The target is an FdtA/QdtA family cupin domain-containing protein from Fulvivirga.

Target sequence: MEPHIIHLKTSAGKGGELSVIDEGQLPFQVKRSYWIYNLKEDAQRGGHVHLNSDRILVCLQGEAQVKLRNRQGEEWNFTLNDPGKVLYFPQQFWIDMTCMQGSIMMALTSCSYAEDKLETDWDKFCSL

Starting binder sequence: MDEEELREVLEEAIEAAEERGDRTVVREEDGRTYYLAPAGKDIYVLFSISKDGSKLTIAIYVR

Predicted complex (target, then binder):
Amino acid sequence: MEPHIIHLKTSAGKGGELSVIDEGQLPFQVKRSYWIYNLKEDAQRGGHVHLNSDRILVCLQGEAQVKLRNRQGEEWNFTLNDPGKVLYFPQQFWIDMTCMQGSIMMALTSCSYAEDKLETDWDKFCSL
Amino acid sequence: MDEEELREVLEEAIEAAEERGDRTVVREEDGRTYYLAPAGKDIYVLFSISKDGSKLTIAIYVR
């Protein structure tokens, strides 16, 4: 499956905007969630691949530019700046991400922290 | 749960967190467990998990 945006059910209502991920809407079972705060101006994140986990990335505040590449070097580019439009990407996709200062990102993953396997060497990833 | 009910749960959880100084509130209702995670100024994420842990709903609320 290729990386793509999932459009959440979103409504503007009394008190604020609500975006919902319903049961069965994600292409994997979420086992872990985490946040990344206090991002400095033009912070570079990523430079790695998750070998065995799927991910949803959500930009809760601010903006992120995300580049994903497979082992063949095919490239997908996304701009995340809306909590109602979330990025899914499967395992075996290399991620590079640049975030606007003050951005808050949330990740939902299919693996626990201990089970999640990363590779940070691009050439090694391409030879797997 | 419909949208109005979900917004009510969110507002009640936020109010409780503000009054008690809690950053995460656990609530049980109708066989589900609710967790509120403040995620920034006026940004909240509510996780709703079924009794057996198999069904998860996530609400992102920007006030």

All structures here are computed, and every gain, loss or tie in binding is a prediction rather than a measurement.

## Trial 1

Problem: Binder Pro38, in strand 2, grazes target Tyr37, and loop residue Arg63 grazes target Gly15 and Gly16. Does changing proline 38 to valine and arginine 63 to asparagine reduce binding?

Solution: No, predicted binding holds. Both replacements remain marginal contacts, which probably explains the tolerance. The starting sequence stays the working design.

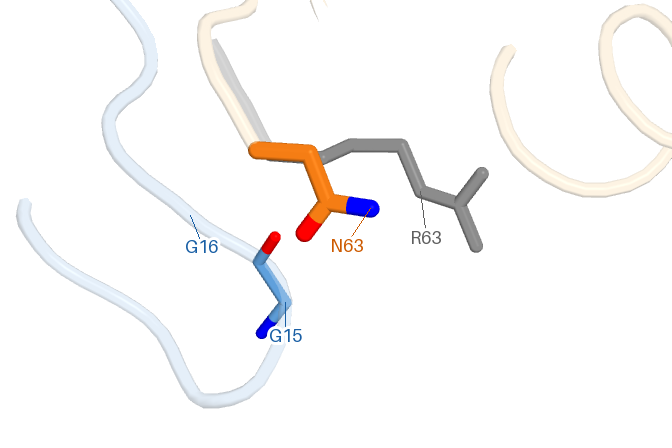
Arginine 63 to asparagine near target Gly15 and Gly16, with the old side chain gray, the new one orange and target residues blue. Only one of the repeated predictions is pictured each time, with dashes for its possible hydrogen bonds; the text counts only contacts that most of the models share.

## Trial 2

Problem: Binder Ala37 and Ala39 (strand 2) and Phe47 (strand 3) rest against target Trp35, with Phe47 also meeting Ser33. Tell me if alanine 37 to methionine, alanine 39 to glutamate and phenylalanine 47 to methionine compromise binding.

Solution: Yes, predicted binding is severely compromised. All still touch Trp35, and Glu39 hydrogen-bonds to it, but Met47 misses Ser33 and binder Val45 loses target Trp35 and Met106. Longer side chains and a charge may disrupt this greasy patch.

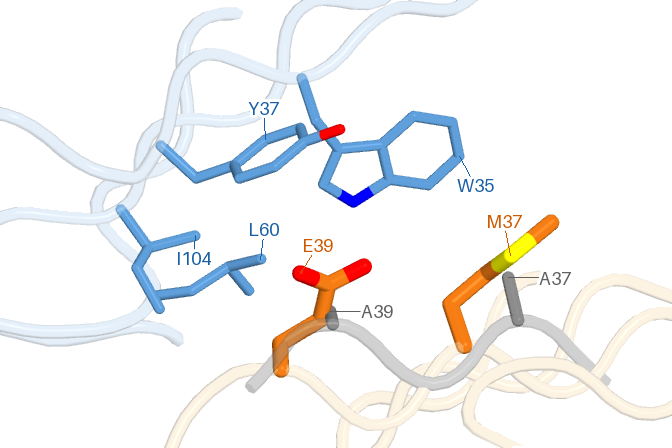
Alanine 39 to glutamate and alanine 37 to methionine, with target Trp35, Tyr37, Leu60 and Ile104.

## Trial 3

Problem: Binder Glu3, in the helix, hydrogen-bonds to target Ser11, while Arg32, in strand 2, forms a salt bridge with target Glu23. Should glutamate 3 to serine with arginine 32 to tyrosine be considered a downgrade?

Solution: Yes, a predicted downgrade. The short Ser3 only brushes target Ser11 and Leu18, and Tyr32 finds no lasting partner. Either lost polar interaction could be responsible.

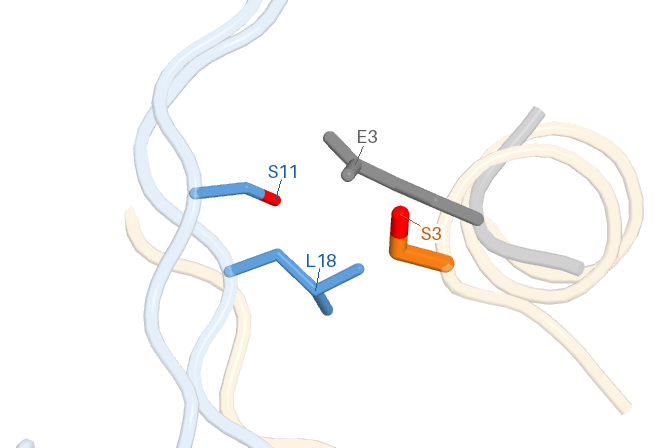
Glutamate 3 to serine, with target Ser11 and Leu18.

## Trial 4

Problem: In the binder, helix residue Glu11 skims target Gly15, Ala39 touches target Trp35, and loop residue Leu56 leans on target Val30. Do glutamate 11 to arginine, alanine 39 to serine and leucine 56 to aspartate reduce binding?

Solution: Yes, predicted binding falls sharply, and no reliable bound arrangement emerges. A charged aspartate would suit the nonpolar Val30 poorly, but without contacts to inspect, that is conjecture.

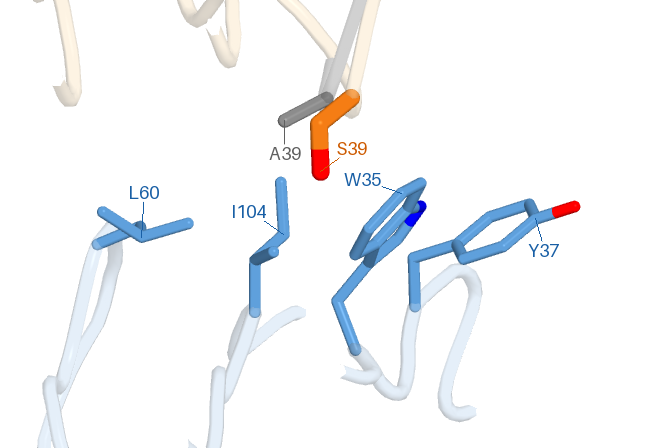
Alanine 39 to serine, with target Trp35, Tyr37, Leu60 and Ile104.

## Trial 5

Problem: Binder Leu10, in the helix, scarcely reaches target Leu18, and Ala39 lies against target Trp35. Tell me if leucine 10 to valine with alanine 39 to serine compromises binding.

Solution: It doesn't; it strengthens predicted binding. Val10 stays peripheral, while Ser39 hydrogen-bonds to Trp35. Binder Thr57 and Tyr61 gain hydrogen bonds to target Glu23 and the Gly16 backbone, respectively. A small hydroxyl plausibly suits the tryptophan's ring NH, though neither change is tested alone. Both enter the working design.

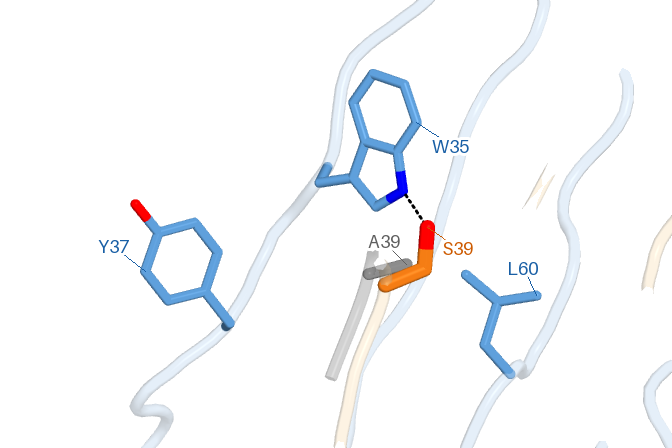
Alanine 39 to serine, with target Trp35, Tyr37 and Leu60.

## Trial 6

Problem: Binder Phe47 covers target Ser33 and Trp35, and loop residue Lys55 lies against target Glu23. We would like to know whether phenylalanine 47 to asparagine with lysine 55 to leucine is a downgrade.

Solution: Yes, a large predicted downgrade. Both new residues hardly reach those partners, and binder Arg32 loses its salt bridge. A small polar amide is probably a poor substitute for an aromatic ring beside Trp35.

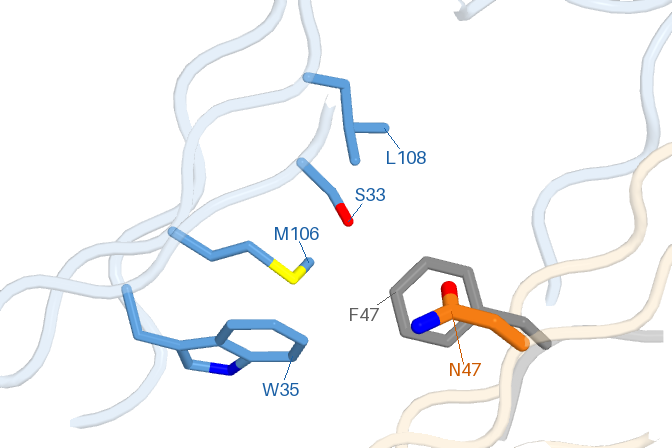
Phenylalanine 47 to asparagine, with target Ser33, Trp35, Met106 and Leu108.

## Trial 7

Problem: Binder Arg7, in the helix, hydrogen-bonds to target Ser11 and the backbone of Ser11 and Gly16, and touches Leu18. Binder Phe47 meets target Ser33 and Trp35. Do arginine 7 to lysine and phenylalanine 47 to histidine reduce binding?

Solution: Yes, predicted binding drops steeply, leaving no trustworthy model of the complex. Lysine keeps the charge but lacks arginine's spread of hydrogen-bond donors, and histidine is more polar than phenylalanine. Either could matter.

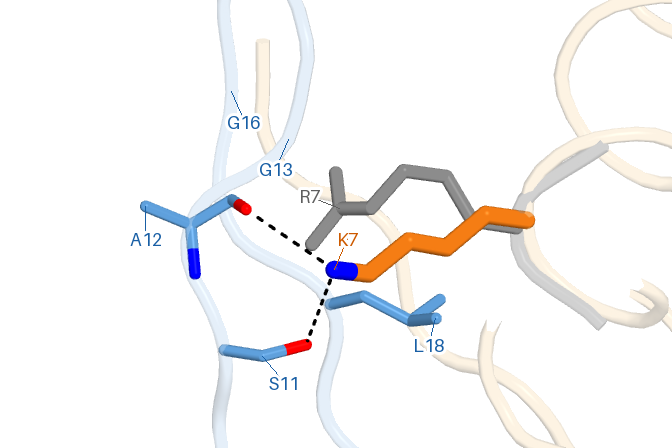
Arginine 7 to lysine, with target Ser11, Ala12, Gly13, Gly16 and Leu18.

## Trial 8

Problem: Binder Glu3 and Ser39 hydrogen-bond to target Ser11 and Trp35, respectively, and helix residue Leu6 touches target Val20. Tell me if glutamate 3 to asparagine, leucine 6 to glutamine and serine 39 to proline compromise binding.

Solution: Yes, predicted binding is compromised. Gln6 keeps Val20 and Pro39 nestles against target Trp35 and Leu60, but both hydrogen bonds disappear. Proline may also distort the strand.

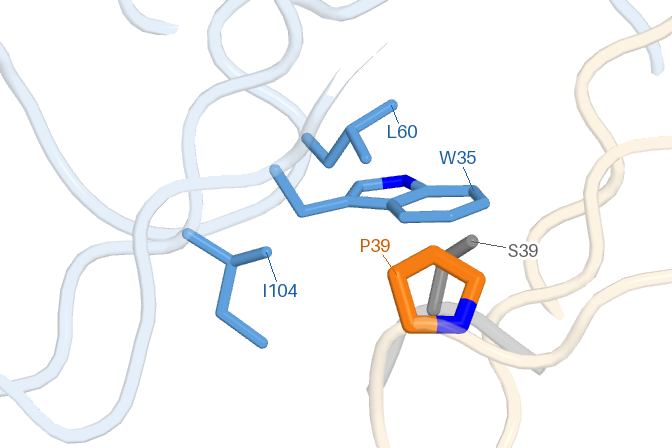
Serine 39 to proline, with target Trp35, Leu60 and Ile104.

## Trial 9

Problem: In a binder loop, Ser54 grazes target Gln29 and Leu56 contacts target Val30. Should serine 54 to valine with leucine 56 to tyrosine count as a downgrade?

Solution: No, essentially a lateral move in the prediction. Val54 hydrogen-bonds through its backbone to Gln29, and Tyr56 spreads over target Glu23, Gln29 and Val30, adding hydrogen bonds. Losses may offset these gains: binder Arg32 and Thr57 release Glu23, and Ile58 loses side-chain packing with target Ile21. Neither change is kept.

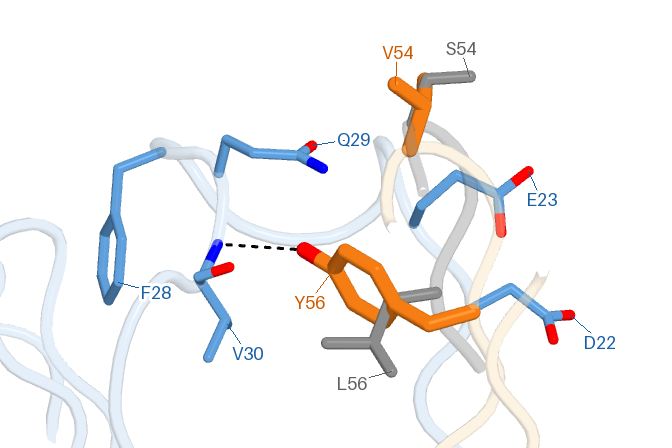
Leucine 56 to tyrosine and serine 54 to valine, with target Asp22, Glu23, Phe28, Gln29 and Val30.

## Trial 10

Problem: Binder Glu3 hydrogen-bonds to target Ser11. In strand 3, Ile43 touches target Leu60 and Gln61, while Ser50 has no stable contact. Do glutamate 3 to methionine, isoleucine 43 to valine and serine 50 to lysine reduce binding?

Solution: No, they increase predicted binding. Met3 lies across target Lys9, Thr10, Ser11, Leu18 and Val20, Val43 retains Leu60, and Lys50 stays uninvolved. Binder Leu56 and Thr57 now hydrogen-bond to target Glu23 and Asp22, respectively, while Arg32 loses its salt bridge. Methionine's broad nonpolar contact is a plausible, unproven cause. All three changes join the working design.

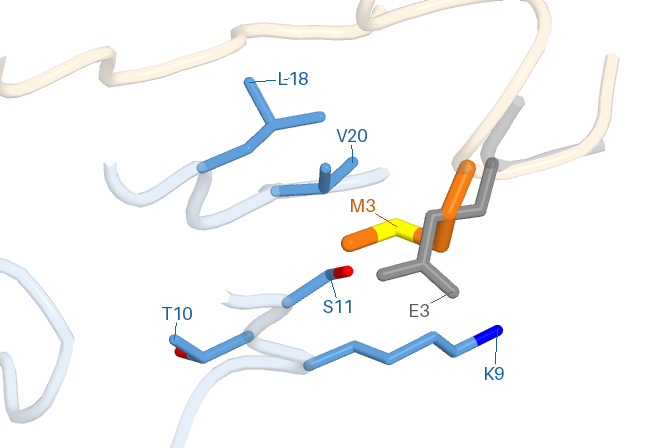
Glutamate 3 to methionine, with target Lys9, Thr10, Ser11, Leu18 and Val20.

## Trial 11

Problem: Binder Ser39 hydrogen-bonds to target Trp35, loop residue Lys41 brushes target Gln61, and Thr57, in strand 4, hydrogen-bonds to target Asp22. Tell me if serine 39 to valine, lysine 41 to glutamate and threonine 57 to proline compromise binding.

Solution: Yes, predicted binding suffers. Val39 merely touches Trp35, and Glu41 loses contact. Pro57 reaches target Ser33, Met106 and Leu108, but binder Leu56 loses its backbone bond to target Glu23. Proline, lacking a backbone NH, may unsettle the strand pairing.

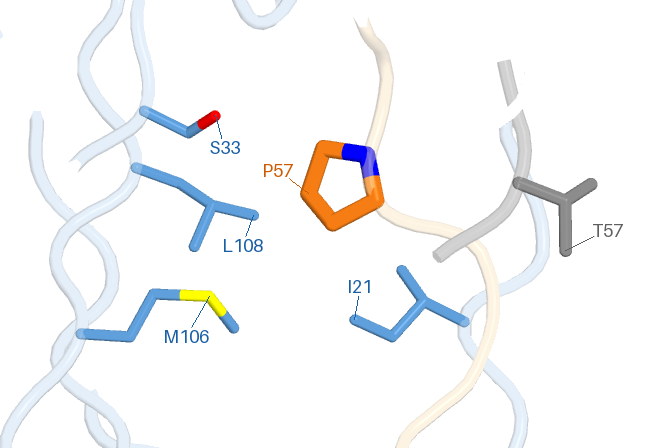
Threonine 57 to proline, with target Ile21, Ser33, Met106 and Leu108 and the old binder laid onto the new pose.

## Trial 12

Problem: Binder Leu6 sits against target Leu18 and Val20, Lys41 skims target Gln61, and Thr57 bonds to target Asp22. Is the variant with leucine 6 to phenylalanine, lysine 41 to glycine and threonine 57 to proline a downgrade?

Solution: Yes, a steep predicted downgrade. Phe6 keeps its partners, Gly41 stays marginal, and Pro57 again trades its hydrogen bond for packing. Binder Arg7 loses its bonds to the target backbone, and Met3 loses Leu18, suggesting that the bulky ring displaces the helix.

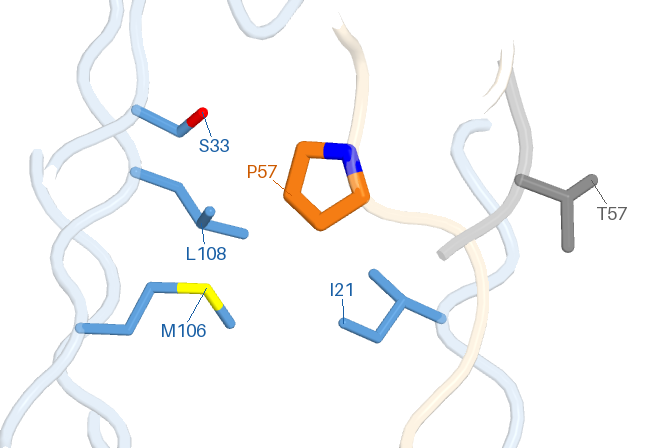
Threonine 57 to proline, with target Ile21, Ser33, Met106 and Leu108 and the old binder superimposed on the new pose.

## Trial 13

Problem: Binder Glu11 grazes target Gly15, and Ser39 bonds to target Trp35. Ile60, in strand 4, pairs backbones with target Ser19 and touches Leu60. Do glutamate 11 to tyrosine, serine 39 to isoleucine and isoleucine 60 to histidine reduce binding?

Solution: Yes, predicted binding falls heavily. Tyr11 and His60 hydrogen-bond to the backbone of target Gly13 and Pro83, respectively, and Ile39 meets target Trp35 and Ile104. However, the Trp35 hydrogen bond and binder Arg7's bonds to the target backbone vanish. Burying a polar histidine beside Leu60 may also be costly.

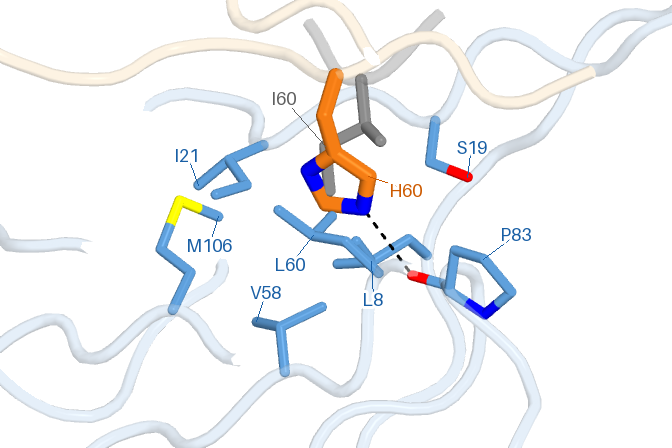
Isoleucine 60 to histidine, with target Leu8, Ser19, Ile21, Val58, Leu60, Pro83 and Met106.

## Trial 14

Problem: Binder Ser39 hydrogen-bonds to target Trp35, and neighboring Gly40 lightly touches target Gln61 and Ile104. Tell me if serine 39 to valine with glycine 40 to serine compromises binding.

Solution: Yes, predicted binding is badly compromised, with no dependable placement of the binder. Valine removes the hydroxyl, and a side chain at 40 might crowd the interface.

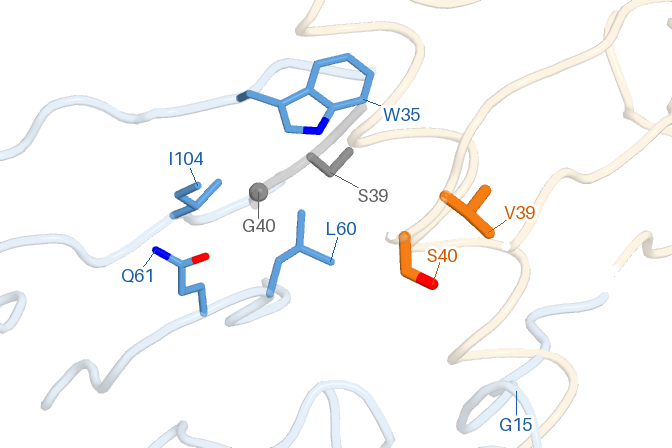
Serine 39 to valine and glycine 40 to serine, laid onto the earlier pose, with target Gly15, Trp35, Leu60, Gln61 and Ile104.

## Trial 15

Problem: Binder Ser39 bonds to target Trp35, whereas Ser54 now has no lasting contact. Should serine 39 to valine with serine 54 to threonine be considered a downgrade?

Solution: Yes, a major predicted downgrade, again without a reliable complex. Suspicion falls on Val39, since position 54 tolerates valine in trial 9. Yet Val39 accompanies a smaller loss in trial 11, so the severity is unexplained.

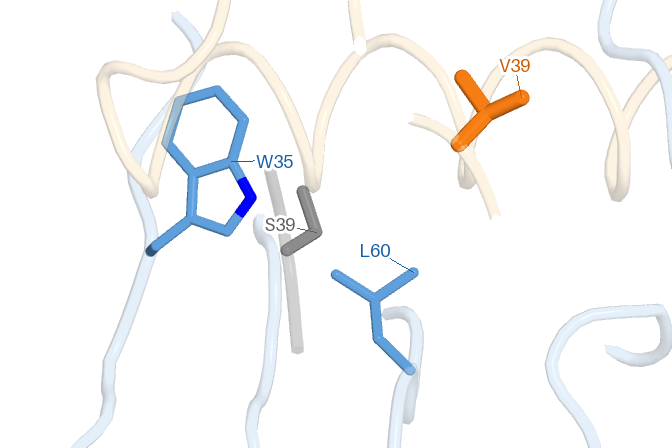
Serine 39 to valine, laid onto the earlier pose, with target Trp35 and Leu60.

## Trial 16

Problem: Binder Arg7 hydrogen-bonds to target Ser11 and Gly16, Ser39 bonds to target Trp35, and Arg63 skims target Gly15 and Gly16. Do arginine 7 to phenylalanine, serine 39 to leucine and arginine 63 to asparagine reduce binding?

Solution: Yes, predicted binding declines greatly. Phe7 lies along target Ser11 to Gly13 and Gly16 to Leu18, Leu39 touches Trp35, and Asn63 remains peripheral. The added packing apparently cannot replace the lost hydrogen bonds.

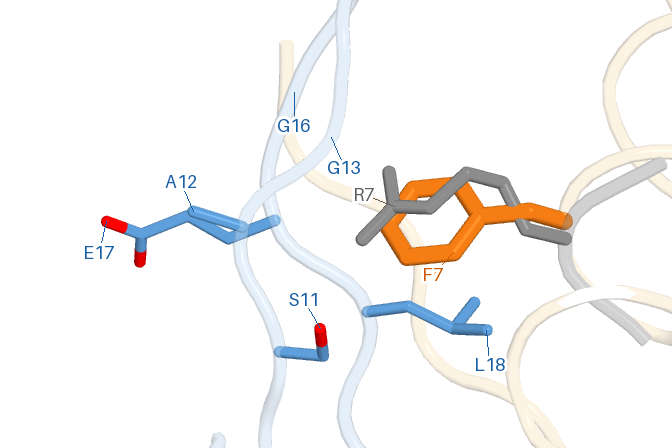
Arginine 7 to phenylalanine, with target Ser11, Ala12, Gly13, Gly16, Glu17 and Leu18.

## The final design

The best design comes from trial 10 and carries Met3, Val10, Ser39, Val43 and Lys50. It is predicted to bind far better than the start, with a confidently modelled interface.

Final sequence: MDMEELREVVEEAIEAAEERGDRTVVREEDGRTYYLAPSGKDVYVLFSIKKDGSKLTIAIYVR

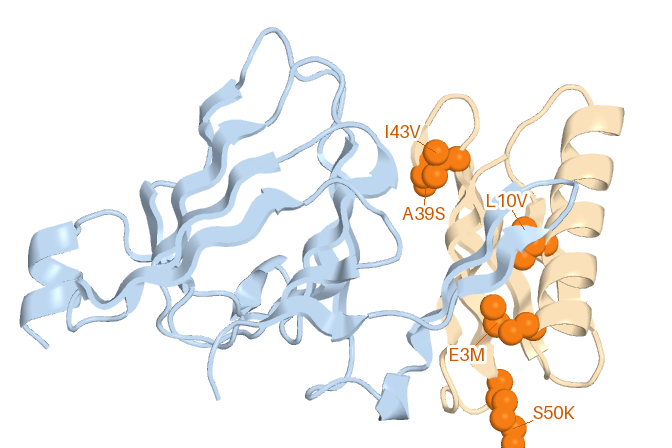
The final complex, with the target pale blue, the binder pale orange and changed side chains as orange spheres.

## What the target wants

The predictions favor a binder strand whose residues 56, 58, 60 and 62 pair backbones with target Glu23, Ile21, Ser19 and Glu17. Nonpolar side chains at binder 43, 45, 56, 58 and 60 cover target Val30, Leu60, Met106 and Leu108. Around target Trp35, they favor a small Ala37, a hydrogen-bonding Ser39 and an aromatic Phe47. In the helix, Met3 and Leu6 cover target Leu18 and Val20, while Arg7 donates hydrogen bonds to the target backbone. Binder positions 38 and 63 appear tolerant, and the Arg32 salt bridge dispensable.

Although every change is tested alongside others, the predictions argue against replacing Arg7 or Phe47, or introducing anything larger than serine at 39, short polar residues at 3, aspartate at 56, proline at 57 or histidine at 60. Extra contacts bring no predicted gain here when they cost the hydrogen bonds of Arg7 or Ser39.